# A nanobody interface with RaiA

The target is the ribosome-associated translation inhibitor RaiA from candidate phyla bacteria, or possibly one domain of it. The site brings together short stretches of helix and strand and the loops beside them. Its sequence is: MTIDIQGLPTRSALRTRVAKQLTEALRPLGAKPVTAKATFFAERGPGIGVRCALTVRLPYRPSVRVEHVSDTPRSAFDGSFATLERQLAKYRERLSERRRRPKKYYVAKRLLTAGLAPGEER

The binder is a nanobody, which starts as: QVQLQESGGGLVQAGGSLKLSCTASGLTFSKYSMGWFRQIARKKREFVASISSSGGRTSYLDSVKGRFIISRDDAKNTLYLQMNSLKPEDTAVYYCAATKFLPLMTDEEYYEYWGQGTQVTVSS

Predicted complex (target, then binder):
């Protein structure tokens, strides 16, 4: 598991919090290579606005990408992380269902007339 | 090696003025957002003022707004703090800080480089 954090100083307390929370959120996804990236940006405009973008790359699946804008880097991360956790919960549910069925049987996004239920996405 | 060096501190009577300077070396000054923090004995560093790398955006602690003016001169790699209408509660060690990341941050954790500090003492 690899976590990349950009846009924060190396010694910031928030960097430590981001690394810890992402590690804990990704640990249940198993031993497969999983990467996460957190990027902090200043928003354009007259006020203070910080965007936190989170991207999780999963093996054999589309990346999960979320973002949130807030007044502080901490609240921008917290908002983005809450959305990420909800989306990861959906992937964890799909992984549990897949392990009960032969994993080599899935269909394209277009339904087949043969009565196969749609498999997991991808 | 990045170095920030404050100067201009000293003793001044209440109602007086001081101008602090911070000279930077070892970095491309125009790419850094800059800030002033102050520390009263045995307390955490308190945000005072910040200025974006372009100089177009500033932020101030509420209790100094209207009295303190932050500015920068990129040709001299120097940050300034003009302190007017000084009060005894402004007595502190003033620190210069720099970051290439997010501008106008008020928490010290977002600043990567720090000076050694300059003492400002305001007598009543």
């Amino acid at each position: 598991m690899t976590i990349d954090i950009q846009g924060l100083p190396t010694r910031s307390a928030l960097r430590t919090r981001v690394a810890k929370q992402l590690t804990e959120a990704l640990r249940p996804l198993g031993a497969k290579p999983v990467t996460a990236k957190a990027t902090f940006f200043a928003e354009r405009g007259p006020g203070i606005g910080v965007r936190c973008a989170l991207t999780v790359r999963l093996p054999y699946r589309p990346s999960v990408r979320v973002e949130h804008v807030s007044d502080t880097p901490r609240s921008a991360f917290d908002g983005s992380f809450a959305t990420l956790e909800r989306q990861l919960a959906k992937y964890r549910e799909r992984l549990s269902e897949r392990r009960r069925r032969p994993k080599k049987y899935y269909v394209a996004k277009r339904l087949l007339t043969a009565g196969l239920a749609p498999g997991e996405e991808r | 090696q990045v170095q920030l060096q404050e100067s201009g501190g000293g003793l001044v009577q209440a109602g007086g003025s001081l101008k602090l300077s911070c000279t930077a070396s070892g970095l491309t000054f125009s790419k850094y957002s800059m800030g002033w923090f102050r520390q009263i004995a045995r307390k955490k560093r308190e945000f005072v003022a910040s200025i974006s790398s372009s100089g177009g955006r500033t932020s101030y602690l509420d209790s100094v707004k209207g009295r303190f003016i932050i500015s920068r001169d990129d040709a001299k790699n120097t940050l300034y703090l003009q302190m007017n209408s000084l009060k005894p509660e402004d007595t502190a060690v003033y620190y210069c800080a720099a970051t290439k990341f997010l501008p106008l941050m008020t928490d010290e954790e977002y600043y990567e480089y720090w000076g050694q500090g300059t003492q400002v003492t305001v007598s009543s």

Numbering runs sequentially along each chain and follows no antibody scheme. Nothing here has been made or tested, so all structures and binding effects are predictions. Each variant is built on, and compared with, the best design so far, called the working design.

## CDR2 and the helix-facing part of CDR3

Do lysine in place of the binder's Arg57 and leucine in place of its Glu109 make a better or a worse binder? A far worse one, by prediction, with no reliable placement on the target. In the starting design, Arg57 in CDR2 hydrogen-bonds to the backbone of the target's Gly47. Glu109 in CDR3 rests against the target's Ser12 and Ala13 and hydrogen-bonds to the backbone of Ala13 and Leu14. Leucine's side chain cannot form such bonds, and lysine is shorter than arginine, so either change could be responsible.

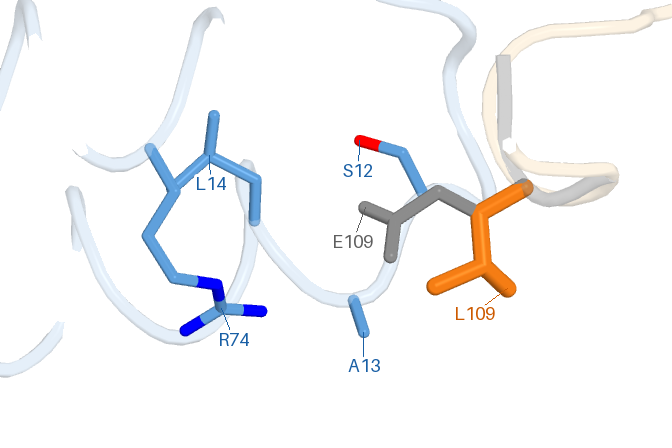
Leucine in place of Glu109, overlaid on the earlier pose near the target's Ser12, Ala13 and Leu14, with the old side chain gray, the new one orange and target residues blue. The close-ups each come from a single predicted structure, whose polar contacts are dashed; some don't hold up in repeat predictions, and the text doesn't count them.

Is predicted affinity gained with valine in place of Tyr110 and leucine in place of Tyr111? No, it falls sharply, and no dependable pose emerges. The binder's Tyr110 lies against the target's Leu8, Leu14 and Pro73, whereas Tyr111 only grazes Pro9. Valine probably cannot span that hydrophobic patch, although the two changes are not separated.

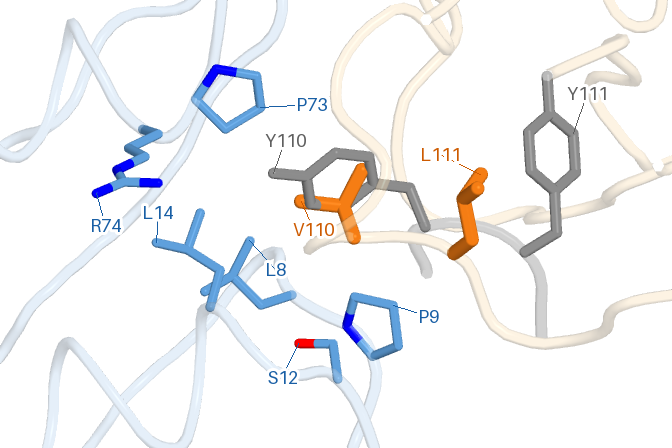
Valine in place of Tyr110 and leucine in place of Tyr111, near the target's Leu8, Pro9, Leu14 and Pro73.

Is the variant with aspartate in place of Glu109 a better binder than the working design? No, it is predicted to be much poorer, and its position on the target is uncertain. This single change keeps the charge but removes one methylene group. The likely lesson is that the carboxylate needs glutamate's reach to meet the backbone of the target's Ala13 and Leu14.

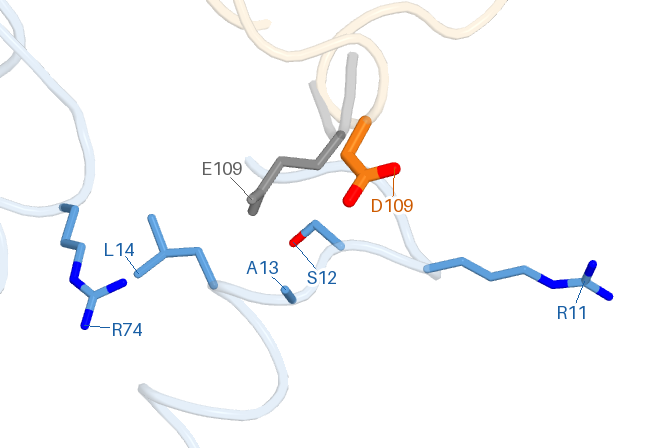
Aspartate in place of Glu109, beside the target's Ser12, Ala13 and Leu14.

## Around the target's Pro9 and Ile48

Do alanine in place of Phe101 and glutamine in place of Leu104 compromise recognition of the target? Yes, modelled recognition suffers badly, leaving no convincing pose. In the working design, Phe101 of CDR3 covers the target's Gly7, Leu8 and Pro9, and Leu104 leans on Ile48. One change removes a ring and the other makes a nonpolar contact polar, so both plausibly cost hydrophobic packing.

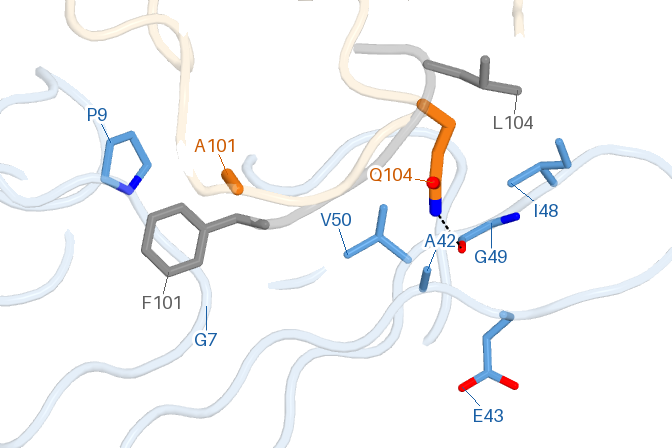
Alanine in place of Phe101 and glutamine in place of Leu104, near the target's Gly7, Pro9 and Ile48.

Histidine in place of Phe101, with leucine in place of Tyr110: keep or toss? Toss, since predicted binding worsens greatly and the binder finds no settled position. Both original rings touch the target's Leu8. Histidine is smaller and more polar than phenylalanine, and leucine lacks tyrosine's flat face, so the pair may cover that region less well.

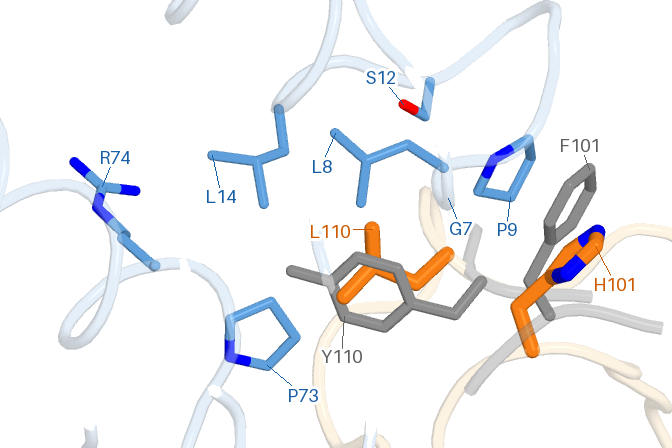
Histidine in place of Phe101 and leucine in place of Tyr110, around the target's Leu8, Pro9, Leu14 and Pro73.

Does binding get better or worse with asparagine in place of Arg57? Far worse, the prediction says. The hydrogen bond to the target's Gly47 disappears, and asparagine makes no lasting contact of its own. The binder's Leu102 also loses touch with the target's Ala42. Arginine's long reach may therefore help steady CDR3 on the target as well.

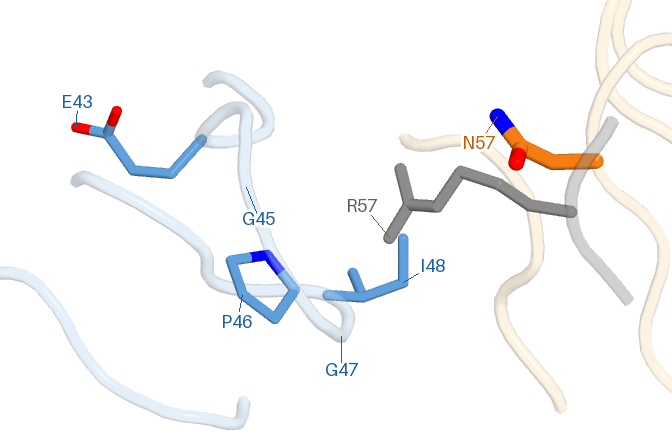
Asparagine in place of Arg57, near the target's Pro46, Gly47 and Ile48.

Do tyrosine in place of Phe101 and leucine in place of Tyr111 give a better or a worse binder? A much worse one is predicted, without a trustworthy pose. Tyrosine adds a hydroxyl to the ring that lies on the target's Gly7, Leu8 and Pro9, where it may not fit. Tyr111 hardly meets the target, but it could support the CDR3 loop, so the blame remains open.

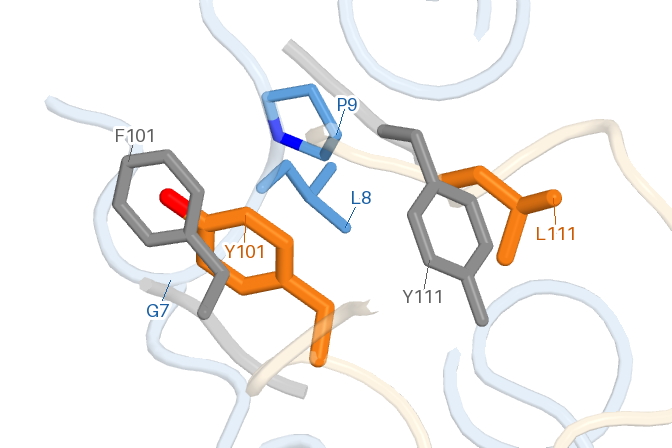
Tyrosine in place of Phe101 and leucine in place of Tyr111, by the target's Gly7, Leu8 and Pro9.

Do aspartate in place of Glu109 and phenylalanine in place of Tyr110 raise affinity? No, computed affinity drops steeply, and the placement is unresolved. Phenylalanine keeps a ring for the target's Leu8, Leu14 and Pro73, but aspartate alone already causes a large predicted loss. This variant therefore says little about whether the tyrosine hydroxyl matters.

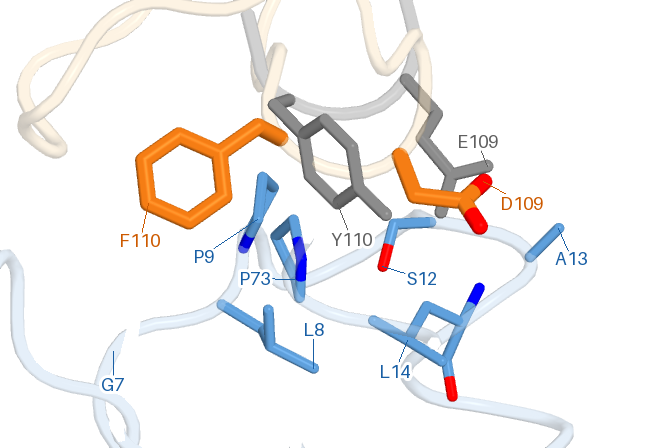
Aspartate in place of Glu109 and phenylalanine in place of Tyr110, near the target's Leu8, Ala13, Leu14 and Pro73.

## The target's strands and adjoining loop

Is the variant with isoleucine in place of Leu102 a better binder than the working design? No, it is expected to be far poorer, and no clear pose is found. Leu102 of CDR3 nestles among the target's Phe40, Phe41, Ala42, Val50 and Pro73. Isoleucine is just as large and hydrophobic but branches nearer the backbone, which suggests that shape matters in this particular pocket.

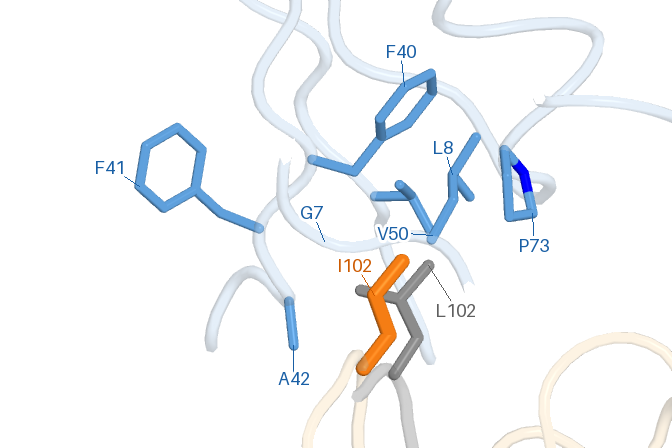
Isoleucine in place of Leu102, among the target's Phe40, Phe41, Ala42, Val50 and Pro73.

Does glutamate in place of Leu102 compromise recognition? No, predicted recognition improves, and this becomes the working design. The pose shifts, so that the glutamate sits outside leucine's pocket, forming a salt bridge with the target's Arg44 and resting on Ile48.

Other contacts move too. The binder's Lys100 now touches the target's Gly7 and hydrogen-bonds to the backbone of Phe40. Phe101 leaves Gly7 and Leu8 for Phe40, while Arg57 gives up its bond to Gly47. The gain probably reflects this whole rearrangement as well as the new charge pair.

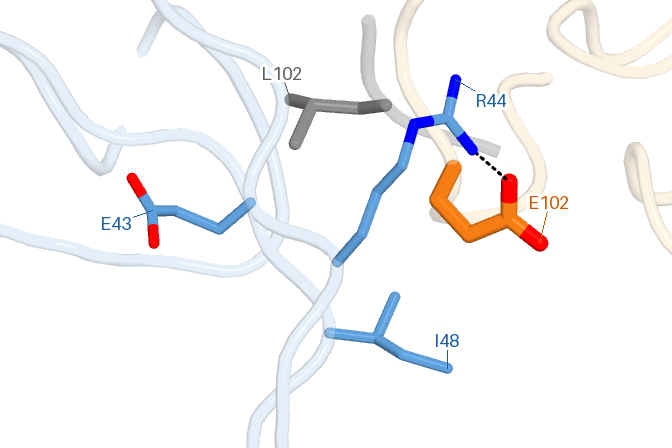
Glutamate in place of Leu102, with the old binder overlaid on the new pose, beside the target's Glu43, Arg44 and Ile48.

Threonine in place of Glu102, with leucine in place of Met105: keep or toss? Keep, because predicted binding improves, and both changes enter the working design. Threonine gives up the salt bridge but lies against the target's Arg44 and hydrogen-bonds to the backbone of Glu43 and Gly49. Leucine sits on Thr72 and Pro73 just as methionine does, and the binder's Arg57 gains a contact with Ile48. A short hydroxyl-bearing side chain seems well suited to this exposed backbone, but neither change is tried alone, so the credit stays with the pair.

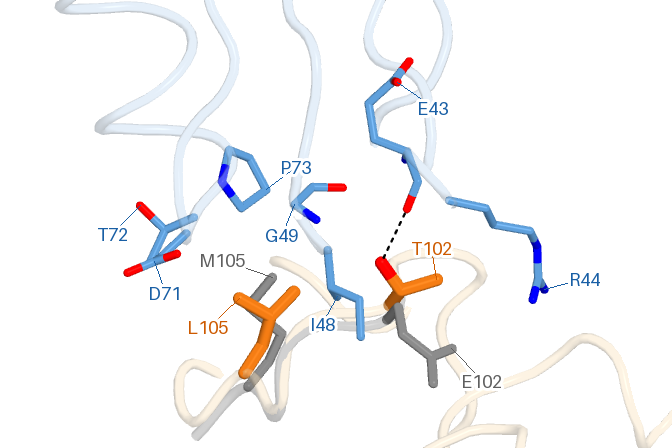
Threonine in place of Glu102 and leucine in place of Met105, near the target's Glu43, Arg44, Gly49, Thr72 and Pro73.

## The surface around the target's Pro73

Does binding get worse or better with tryptophan in place of Phe101 and serine in place of Tyr110? Far worse, most likely, as the prediction yields no credible pose. In the current working design, Phe101 lies among the target's Leu8, Phe40, Phe41, Ala42, Val50 and Pro73, essentially the pocket that holds Leu102 at the start. Tyr110 rests on Pro73. Tryptophan may overfill the pocket, and serine may leave the proline uncovered.

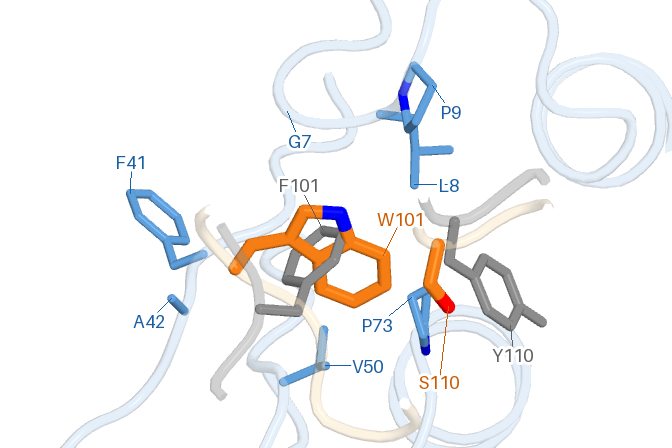
Tryptophan in place of Phe101 and serine in place of Tyr110, overlaid on the earlier pose near the target's Leu8, Phe41, Val50 and Pro73.

Do tyrosine in place of Arg57 and glycine in place of Phe101 make the binder better or worse? Much worse, by prediction, with its placement left in doubt. Glycine has no side chain to fill the hydrophobic pocket and may loosen the loop. That seems the likelier cause, though altering Arg57's contact with the target's Ile48 could contribute.

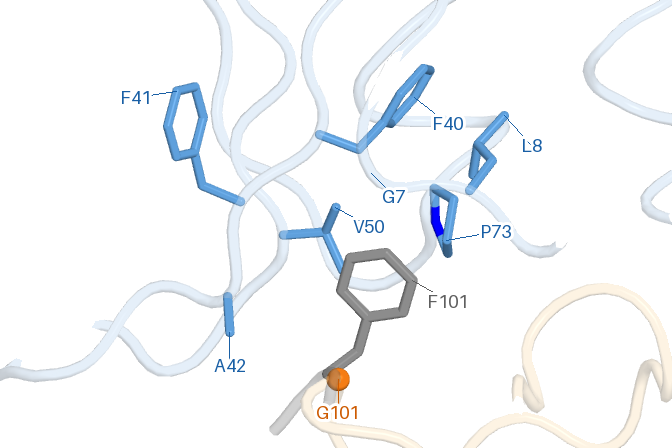
Glycine in place of Phe101, overlaid on the earlier pose among the target's Leu8, Phe40, Phe41, Val50 and Pro73.

Is affinity gained with asparagine in place of Ser53 and tyrosine in place of Phe101? No, predicted affinity is greatly reduced. Ser53 in CDR2 only brushes the target's Arg44, and asparagine holds no contact there. Tyrosine hydrogen-bonds to the backbone of Gly7 and stays against Phe41, Ala42, Val50 and Pro73, but loses Leu8 and Phe40. Elsewhere, the binder's Tyr110 picks up Thr72, and Glu109 stops packing against Ala13. The new hydrogen bond may come at the cost of fit, though these contacts do not fully explain so large a loss.

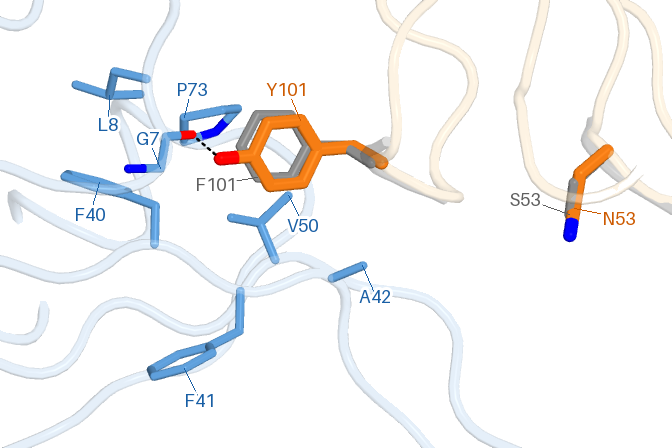
Tyrosine in place of Phe101 and asparagine in place of Ser53, with the target's Gly7, Leu8, Phe40, Phe41 and Pro73.

Is the variant with valine in place of Thr102 and glycine in place of Tyr110 a better binder than the working design? No, it is predicted to be far poorer and has no well-defined pose. Valine resembles threonine in shape but lacks a hydroxyl for the backbone of the target's Glu43 and Gly49. Glycine removes the ring from Pro73, and either loss could account for the result.

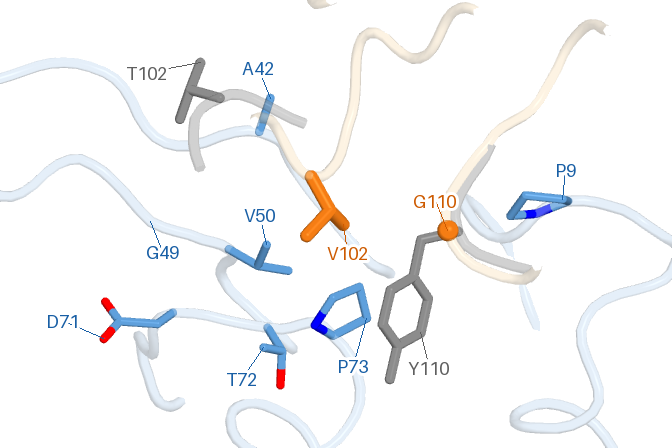
Valine in place of Thr102 and glycine in place of Tyr110, overlaid on the earlier pose near the target's Gly49, Val50 and Pro73.

## The interface as a whole

The best design has threonine in place of Leu102 and leucine in place of Met105. It is predicted to bind far better than the start, although its modelled interface is only moderately certain. Its sequence is: QVQLQESGGGLVQAGGSLKLSCTASGLTFSKYSMGWFRQIARKKREFVASISSSGGRTSYLDSVKGRFIISRDDAKNTLYLQMNSLKPEDTAVYYCAATKFTPLLTDEEYYEYWGQGTQVTVSS

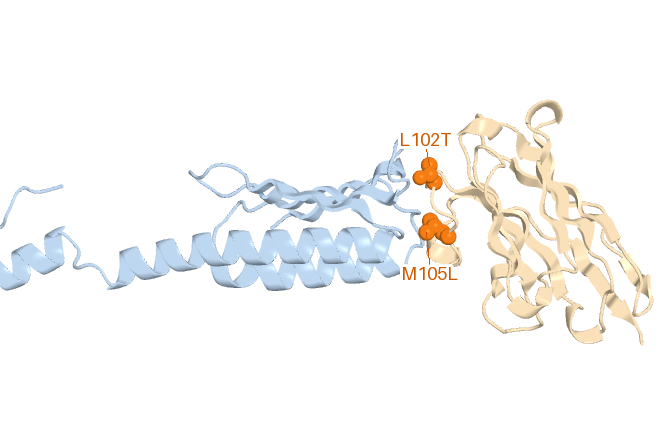
The whole final complex, with the target pale blue, the binder pale orange and the side chains that differ from the start as orange spheres.

The predictions favor an interface carried by CDR3. Phenylalanine at binder position 101 fills the hydrophobic pocket around the target's Phe40, Val50 and Pro73. Position 102 does best with a polar side chain facing the target's Arg44 loop, particularly threonine when paired with Leu105. Glutamate at 109 supplies the reach to bond with the backbone of the target's Ala13 and Leu14.

Around this core, the binder's Lys100 bonds to the backbone of Phe40, Pro103 lies against the target's Ile48 to Val50 and Asp71, and Leu105 and Tyr110 cover Pro73. Arg57 rests on Ile48, and the backbone of Lys31 in CDR1 bonds to Arg44. The binder's framework Arg45 sits near the target's Arg11, a possible repulsion that no variant probes.

The predictions argue against shortening Glu109 or Arg57, and against isoleucine at 102. Every variant that replaces Phe101 or Tyr110 also fares far worse, though always alongside another change. Chemical similarity is a poor guide here: the favored side chains appear to be those with the right length, shape and hydrogen-bonding groups for their spot.